# Antibody Fv designs against streptococcal Veg protein

The target is the Veg protein from Streptococcus.

Target sequence: MSDAFSDVAKMKEIKEGIRTHEGHIVELTLENGRKREKNKQGRIIEVYQSLFIVEFEDPNNTYVESYTYSDILTEKILIHYLD

Starting Fv, with each chain numbered sequentially: VH: QVQLQQPGAELVKPGASVRLSCKASGYTFTSYYMYWVRQRPGQGLQSIGGIKPETGKTNFNERFKTKATLTVDKSSSIAYLQLNSLTSEDSAVYYCTRADKEISRLAFHYWGQGTLVTVSA VL: DIQMTQTTSSLSASLGDRVTISCRASQDISNILNWYQQKPDGTVKLLIYYTDNLVSGVSSRFSGSGSGTDYSLTIKNLEQEDIATYFCQQMVRLPGTFGGGTKLEIK

Modelled complex:
């Protein structure tokens, strides 16, 4: 089995997807190492070379989390662009 | 040429309320949180809260949740901090501050000059 | 609220010295940690954001490091203009929390 793309090509696509969606709403699904809260929506607010930061709003607070592009490549998180 | 303009001083009586203003200019007011920071004489910086002008949604540090109210007037680009039930412990300089997206939306780059609030018996 | 602790409230050093100012968070803040300088006249200036990113125009004598709960600001080749109070700040949870500050004096 193989995707026609290498990991390098996949990583380039991941980085471009995040870069072009800075300021946009995403849905993240957390596969491992997280509590029962697996799906959540947030806004990409910072994009760096090796990571990006997503802002999440609960009714009572606003917090941020950082994710690496490797987290997407290895499917530790799944990302869906909503807008 | 981002500017955050605050009045220099307010003199208020114990038990009263005061509403501090922060007039923003040189940017799109609704695009950035406005944060408020207190500094009591000889003390460090204390973050009070922040407000998202587009929606009015606020976030507060716990110790200020009942002391402070944050509002905005979008049409005039003014942010307000209201302080209730003033005591001498509320005498301090109050700053408004915001981030700069070209640096980080999670760091306070622009600061007002601060308003000195004096609560005197 | 996340507590930020700067255990050293005051620090004396000589011109040309290298000093390190420490900051500890009550929980993991994932490197979302800033450093500010407040001059004696009250003016506040952002020095470093996201642990180790130096703001454009800030002297390269300043640097930041750390991870998890433990962070530091290093100032090398101390100059007279470095007389100030230095604050760390977490911003992983809005509206953030400052440390108590470390006042730097030149002896």
């Amino acid at each position: 089995m193989s995707d026609a793309f290498s990991d390098v090509a996949k990583m380039k696509e991941i980085k471009e997807g995040i870069r072009t969606h800075e300021g946009h709403i995403v849905e993240l699904t957390l596969e491992n190492g997280r509590k029962r809260e697996k799906n959540k929506q947030g806004r990409i607010i910072e994009v760096y070379q090796s990571l990006f930061i997503v802002e999440f709003e609960d009714p009572n607070n606003t917090y941020v989390e950082s994710y690496t592009y490797s987290d997407i490549l290895t499917e530790k998180i799944l990302i869906h662009y909503l807008d | 040429q981002v500017q955050l303009q605050q009045p220099g001083a307010e003199l208020v009586k114990p038990g009263a309320s005061v509403r501090l203003s922060c007039k923003a200019s040189g940017y799109t007011f609704t695009s950035y949180y406005m944060y408020w920071v207190r500094q009591r004489p000889g003390q460090g910086l204390q973050s009070i809260g922040g407000i998202k002008p587009e929606t009015g949604k606020t976030n507060f540090n716990e110790r200020f949740k009942t002391k402070a109210t944050l509002t905005v007037d979008k049409s005039s680009s003014i942010a307000y901090l209201q302080l209730n039930s003033l005591t001498s412990e509320d005498s301090a300089v109050y700053y408004c501050t915001r981030a700069d997206k070209e640096i980080s939306r999670l760091a306070f780059h622009y600061w007002g000059q601060g308003t000195l609030v004096t609560v005197s018996a | 609220d996340i507590q930020m602790t700067q255990t050293t409230s005051s620090l004396s050093a000589s011109l040309g010295d290298r000093v390190t100012i420490s900051c500890r968070a009550s929980q993991d803040i994932s490197n979302i940690l800033n450093w500010y300088q407040q001059k004696p006249d009250g003016t506040v200036k952002l020095l470093i954001y996201y642990t180790d990113n130096l703001v454009s125009g800030v002297s390269s004598r300043f640097s930041g490091s750390g991870s998890g709960t433990d962070y530091s600001l290093t100032i090398k080749n101390l100059e007279q203009e470095d007389i100030a109070t230095y604050f760390c700040q977490q911003m992983v949870r809005l509206p953030g929390t400052f440390g108590g500050g470390t006042k730097l004096e030149i002896k």

All structures and binding outcomes here are computed predictions, not assay results.

## Design 1

Heavy-chain A107R replaces a CDR-H3 alanine that has no stable contact with the target. Following A107R, the complex shows greatly impaired predicted binding. No reliable pose emerges, so contacts cannot explain the loss, and the starting Fv remains the parent.

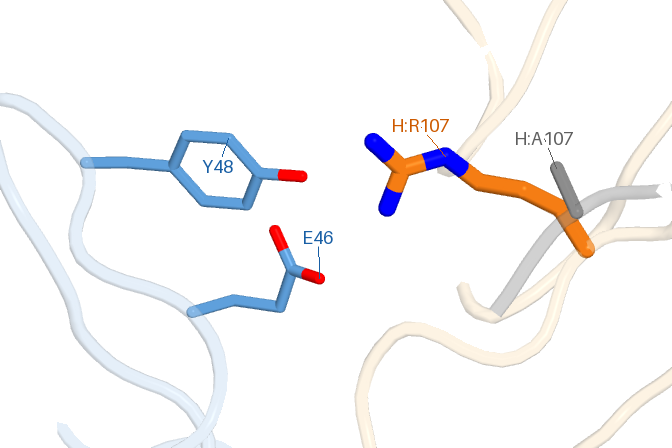
Heavy-chain A107R overlaid on the parent's pose near target Glu46 and Tyr48, with the old side chain gray, the new one orange and target residues blue. The close-ups each come from a single predicted structure, whose polar contacts are dashed; a bond that most other predictions lack is treated as absent in the text.

## Design 2

The edits are heavy-chain I103V + light-chain V92S. Ile103 in CDR-H3 grazes target Glu46, while Val92 in CDR-L3 rests against target Val64 and shares a backbone hydrogen bond with it. In the prediction, the pair appears to impair binding severely and is discarded. The pose is uncertain; both edits remove nonpolar surface, but neither can be singled out.

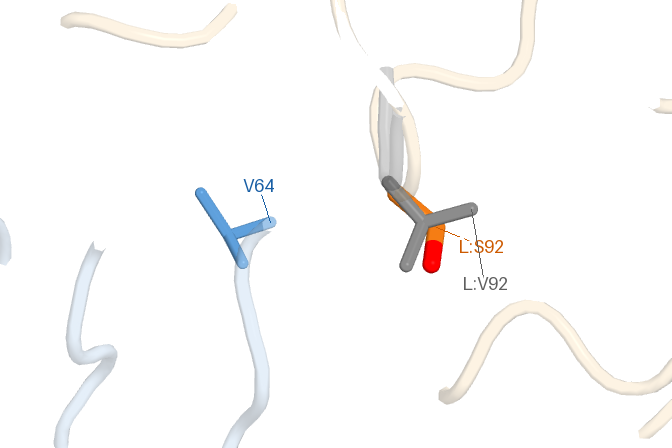
Light-chain V92S with target Val64.

## Design 3

The edits are light-chain S30N + R93Y + L94Y. Ser30 in CDR-L1 brushes target Ser66, and Arg93 in CDR-L3 lightly touches target Asn61, Thr62 and Tyr63. Leu94 packs against target Thr62, with a hydrogen bond between their backbones. Against the parent, these edits are predicted to make a better binder, which becomes the new parent.

Asn30 remains peripheral, but Tyr93 lies against target Asn61 and Tyr63. Tyr94 keeps the backbone bond, contacts target Glu55, Thr62 and Val64, and hydrogen-bonds to Glu55. Light-chain Val92 loses its packing, while heavy-chain Lys57 gains a bond to the target Pro59 backbone. The two rings plausibly help by covering more of the target's strands, though no edit is isolated.

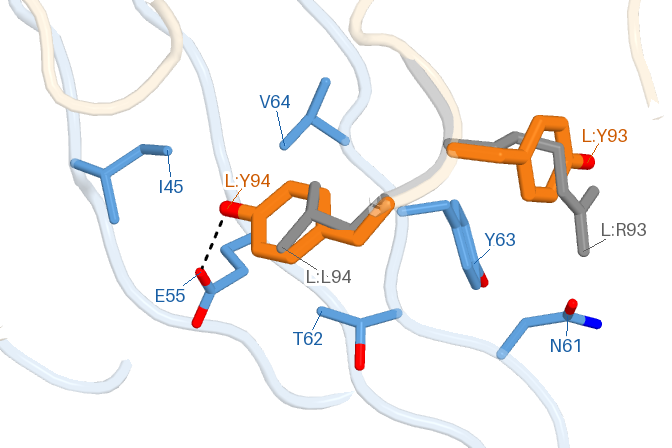
Light-chain R93Y + L94Y with target Glu55, Asn61, Thr62, Tyr63 and Val64.

## Design 4

Heavy-chain I103T + R105P + L106N alters CDR-H3. Ile103 grazes target Glu46, Arg105 contacts target Ile45 and bonds through its backbone to Glu46, and Leu106 covers target Ile45, Ile53 and Val64. The predicted effect is that binding gets neither stronger nor weaker, and the parent is kept.

The Fv adopts a different pose, with Thr103 free, Pro105 against target Tyr48, and Asn106 touching target Leu51 and hydrogen-bonding to Ser66. These contacts may compensate for those lost, so the result says little about tolerance in the original pose.

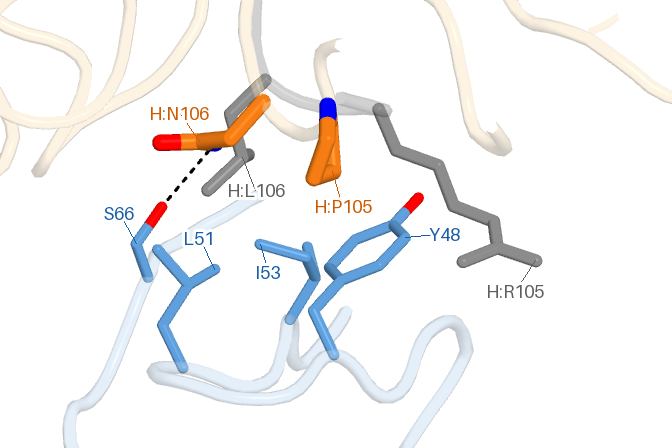
Heavy-chain R105P + L106N, with the old binder overlaid on the new pose, near target Tyr48, Leu51, Ile53 and Ser66.

## Design 5

The edits are heavy-chain K52G + light-chain Y49A. Lys52 in CDR-H2 forms a salt bridge with target Glu57, and framework Tyr49 packs against target Tyr48. The variant's predicted affinity sinks below the parent's, and it is dropped. Neither small replacement holds a target contact, so the lost charge pair, the lost aromatic packing or both may be responsible.

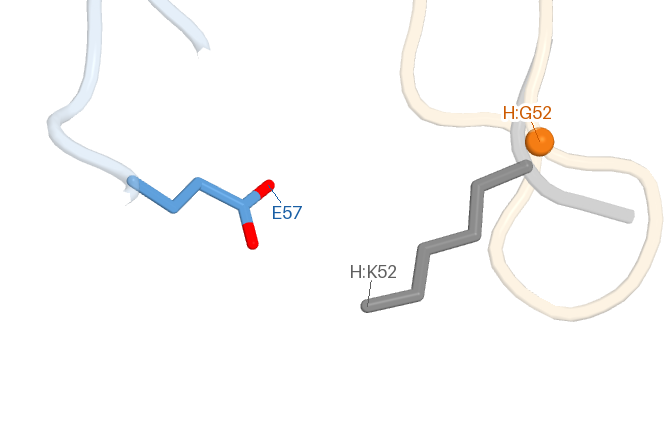
Heavy-chain K52G with target Glu57.

## Design 6

The edits are heavy-chain R105P + light-chain Y94K. Arg105 contacts target Ile45 and Glu46, while Tyr94 spans target Glu55, Thr62 and Val64. Following these edits, the modelled complex shows sharply impaired binding, and the parent stands.

Lys94 forms a salt bridge with target Glu55 and holds Thr62, but loses Val64. Pro105 touches target Ile45 and Glu46 without the backbone bond, which proline cannot donate. Heavy-chain Ser104 gains a bond to target Glu46, but heavy-chain Lys52 and Lys57 lose their bonds to target residues 57–59. The new salt bridge apparently cannot offset these losses.

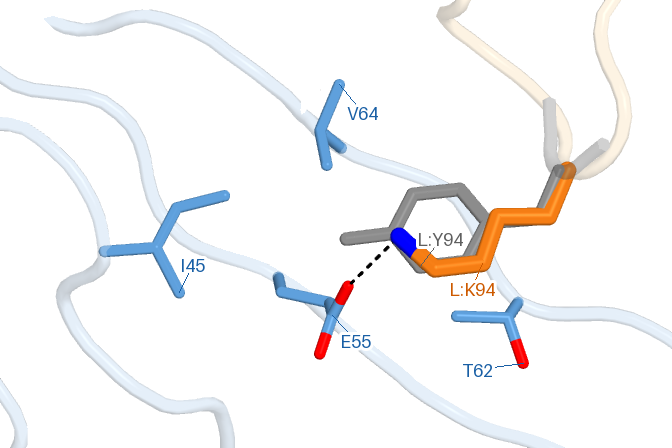
Light-chain Y94K with target Ile45, Glu55, Thr62 and Val64.

## Design 7

Heavy-chain A107R is now made on the design 3 parent, where Ala107 still lacks a stable contact. The edit appears to improve predicted binding and is carried forward.

Arg107 forms a salt bridge with target Glu46, and the pose shifts. Heavy-chain Ile103 settles against target Glu22 and Ile45, and heavy-chain Lys57 takes over the Glu57 salt bridge from Lys52 while losing its bond to the target Asp58 backbone. Design 1 lacked the three light-chain edits, which suggests that they enable a pose in which the arginine can pair.

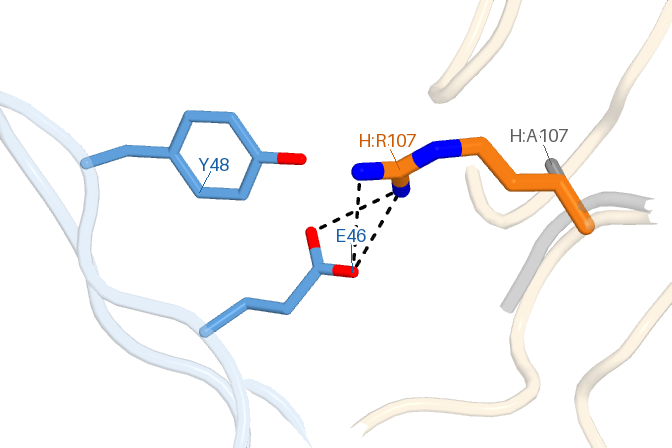
Heavy-chain A107R with target Glu46 and Tyr48.

## Design 8

Heavy-chain L106N replaces the leucine packed against target Ile45, Glu46, Ile53 and Val64. Against the parent, L106N is predicted to leave a much poorer binder and is not kept.

Asn106 only skims target Ile45. Light-chain Tyr49 loses target Tyr48, and light-chain Tyr50 trades target Leu51 for Glu46. A polar amide probably suits this largely hydrophobic patch poorly; in design 4 it found a hydrogen-bond partner in a different pose.

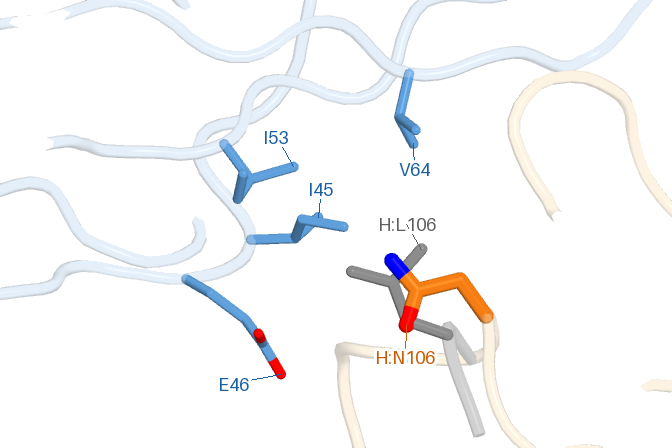
Heavy-chain L106N with target Ile45, Glu46, Ile53 and Val64.

## Design 9

The edits are heavy-chain I103K + R105Y. In this parent, Ile103 lies against target Glu22, Gly23 and Ile45, and Arg105 forms a salt bridge with target Glu55. The predicted effect is that binding gets weaker, so the parent is retained. Lys103 makes only a backbone hydrogen bond to target Arg43, and Tyr105 finds no stable partner. Losing both packing and a charge pair plausibly accounts for the decline.

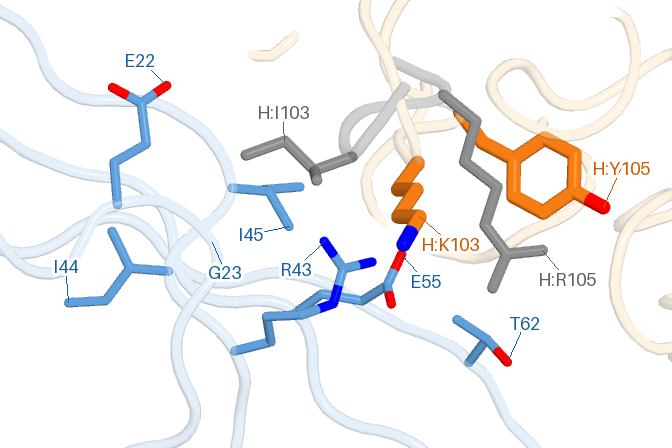
Heavy-chain I103K + R105Y with target Glu22, Gly23, Arg43, Ile45 and Glu55.

## Design 10

The edits are light-chain V92I + Y94S. Val92 shares a backbone bond with target Val64, and Tyr94 contacts target Glu55, Thr62 and Val64. The variant's predicted affinity stays about level with that of the parent, which is kept.

Both backbone bonds survive. Ser94 touches only target Thr62, but Ile92 adds packing against Val64, and heavy-chain Arg105 gains a salt bridge with target Glu57. These gains may balance the missing ring, so Tyr94 does not seem indispensable.

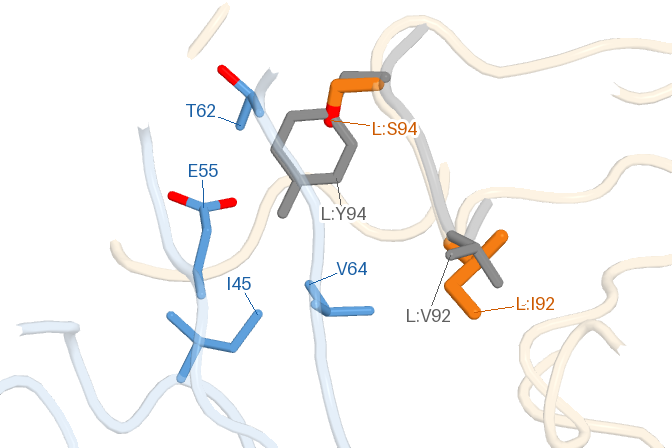
Light-chain V92I + Y94S with target Glu55, Thr62 and Val64.

## Design 11

The edits are heavy-chain K101Y + light-chain Y50L. Lys101 in CDR-H3 only just reaches target Glu22 and Glu46, and Tyr50 in CDR-L2 rests on target Leu51 and Ile53. Following these edits, the complex shows greatly impaired predicted binding, and the variant is discarded. Removing a positive charge near two glutamates or a ring from a hydrophobic surface could each be costly, but there is no dependable pose to check.

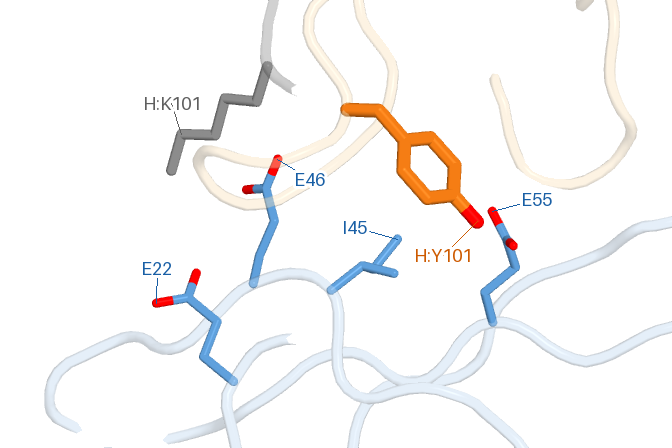
Heavy-chain K101Y overlaid on the parent's pose near target Glu22, Ile45 and Glu46.

## Design 12

The edits are heavy-chain K101R + light-chain I32V. Lys101 makes marginal contact with target Glu22 and Glu46, and Ile32 in CDR-L1 packs against target Val64. The pair appears to improve predicted binding, giving a new parent.

Arg101 forms salt bridges with both glutamates and hydrogen-bonds to the target Ile45 backbone, while Val32 preserves the Val64 contact. Arginine's broad guanidinium group can engage several acceptors at once and is the likelier source of the gain, although it is not tested alone.

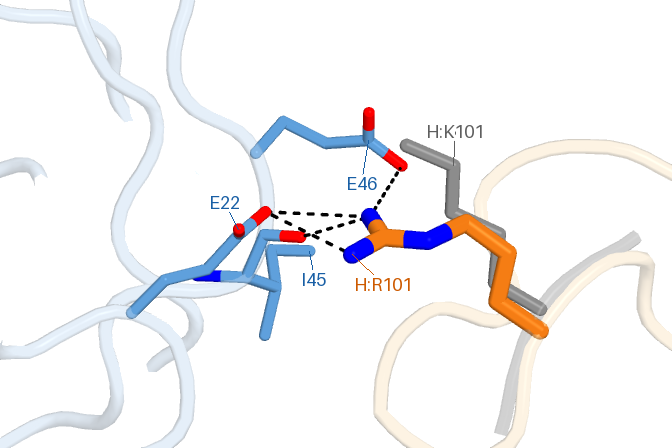
Heavy-chain K101R with target Glu22, Ile45 and Glu46.

## Design 13

The edits are heavy-chain R101G + R107P + light-chain Y94K. Both arginines pair with target Glu46, Arg101 also binds target Glu22 and Ile45, and Tyr94 covers target Glu55, Thr62 and Val64. Against the parent, the set is predicted to leave a far poorer binder and is dropped. No pose is well defined. Lost charge pairs are a plausible cause, but glycine and proline may also reshape CDR-H3, and Lys94 may contribute.

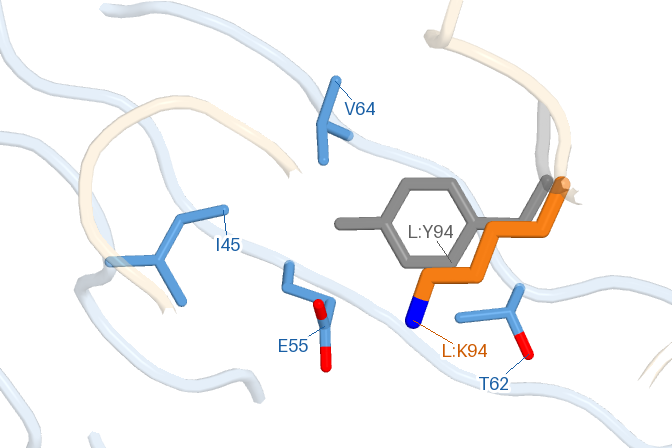
Light-chain Y94K overlaid on the parent's pose near target Glu55, Thr62 and Val64.

## Design 14

The edits are light-chain N30S + Y94K. Asn30 brushes target Ser66, while Tyr94 hydrogen-bonds to target Glu55 and contacts Thr62 and Val64. The expected effect is that binding gets much weaker, and the parent stands. The pose is again unresolved. Because N30S restores a peripheral starting residue, suspicion falls on Lys94, which also appears in designs 6 and 13.

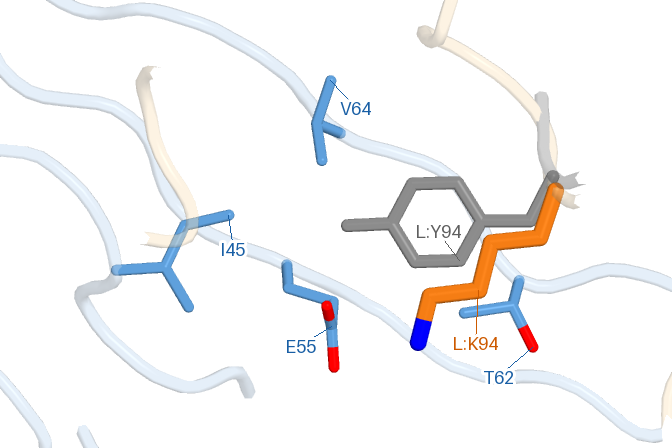
Light-chain Y94K superimposed on the parent's pose beside target Ile45, Glu55, Thr62 and Val64.

## Design 15

The edits are heavy-chain K52R + light-chain Y93R + Y94L. Lys52 no longer has a stable contact, Tyr93 lies against target Asn61 and Tyr63, and Tyr94 spans target Glu55, Thr62 and Val64. The variant's computed affinity sinks far below the parent's, and it is discarded. No credible pose is found. Reverting both tyrosines while keeping heavy-chain Arg107 echoes design 1 and suggests that they support the pose, though K52R confounds the comparison.

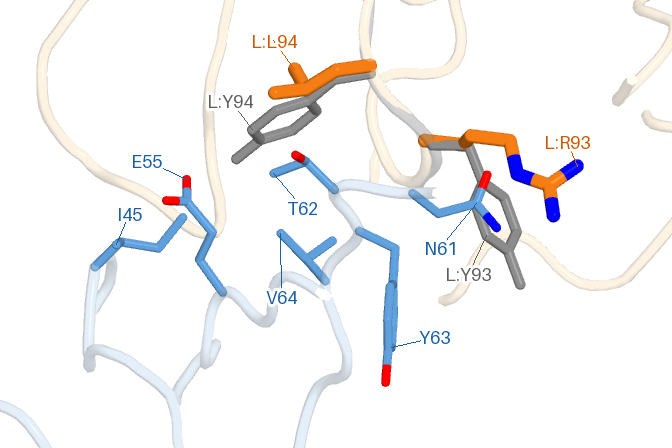
Light-chain Y93R + Y94L overlaid on the parent's pose near target Glu55, Asn61, Thr62, Tyr63 and Val64.

## Design 16

The edits are heavy-chain T55N + R105P + light-chain Y94E. Thr55 in CDR-H2 has no stable contact, while Arg105 and Tyr94 both bond to target Glu55. Following these edits, the modelled complex shows impaired binding, and the parent is kept.

Asn55 stays free, and Pro105 only skims target Ile45 and Glu55. Glu94 holds target Thr62 but brings a negative charge close to Glu55, so repulsion probably compounds the lost salt bridge. Heavy-chain Arg101 also loses its bond to target Ile45, and heavy-chain Ile103 loses target Glu22.

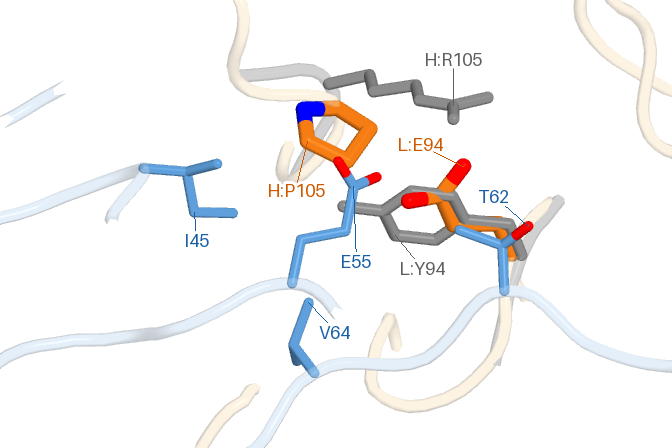
Heavy-chain R105P + light-chain Y94E with target Ile45, Glu55, Thr62 and Val64.

## Overall result and target preferences

Design 12 is the best overall, with a confidently modelled interface and far better predicted binding than the starting Fv. It carries heavy-chain K101R + A107R and light-chain S30N + I32V + R93Y + L94Y.

Final sequence: VH: QVQLQQPGAELVKPGASVRLSCKASGYTFTSYYMYWVRQRPGQGLQSIGGIKPETGKTNFNERFKTKATLTVDKSSSIAYLQLNSLTSEDSAVYYCTRADREISRLRFHYWGQGTLVTVSA VL: DIQMTQTTSSLSASLGDRVTISCRASQDINNVLNWYQQKPDGTVKLLIYYTDNLVSGVSSRFSGSGSGTDYSLTIKNLEQEDIATYFCQQMVYYPGTFGGGTKLEIK

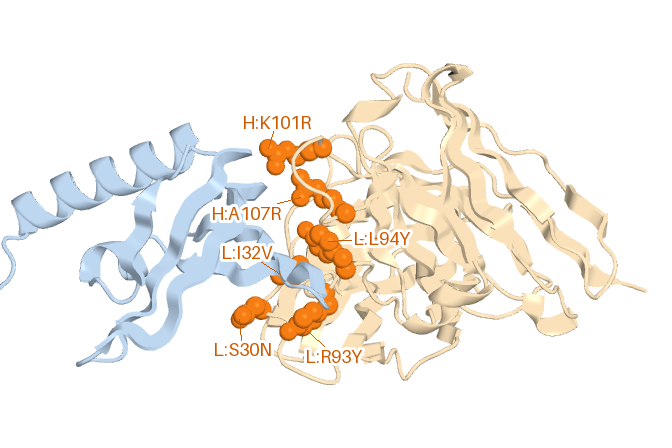
The final complex, with the target pale blue, the binder pale orange and side chains that differ from the start as orange spheres.

The predictions favor a nonpolar core flanked by positive charges. Heavy-chain Leu106, the best-supported core residue, covers target Ile45, Ile53 and Val64. Around it, heavy-chain Ile103 and light-chain Val32 supply aliphatic packing, and light-chain Tyr49 and Tyr50 cover target Tyr48, Leu51 and Ile53. Heavy-chain Arg101 and Arg107 pair with target Glu46, Arg101 also with Glu22, Arg105 with Glu55, and Lys57 with Glu57.

Light-chain positions 92 and 94 make backbone bonds to target Val64 and Thr62. Valine or isoleucine suits position 92, and tyrosines are favored at 93 and 94, although Ser94 is tolerated alongside Ile92.

The predictions argue against a polar residue at heavy-chain 106 in this pose, against removing the CDR-H3 positive charges and, from combined edits only, against lysine or glutamate at light-chain 94. Added charge is not enough by itself: heavy-chain Arg107 is predicted to help only once the design 3 light-chain edits are in place.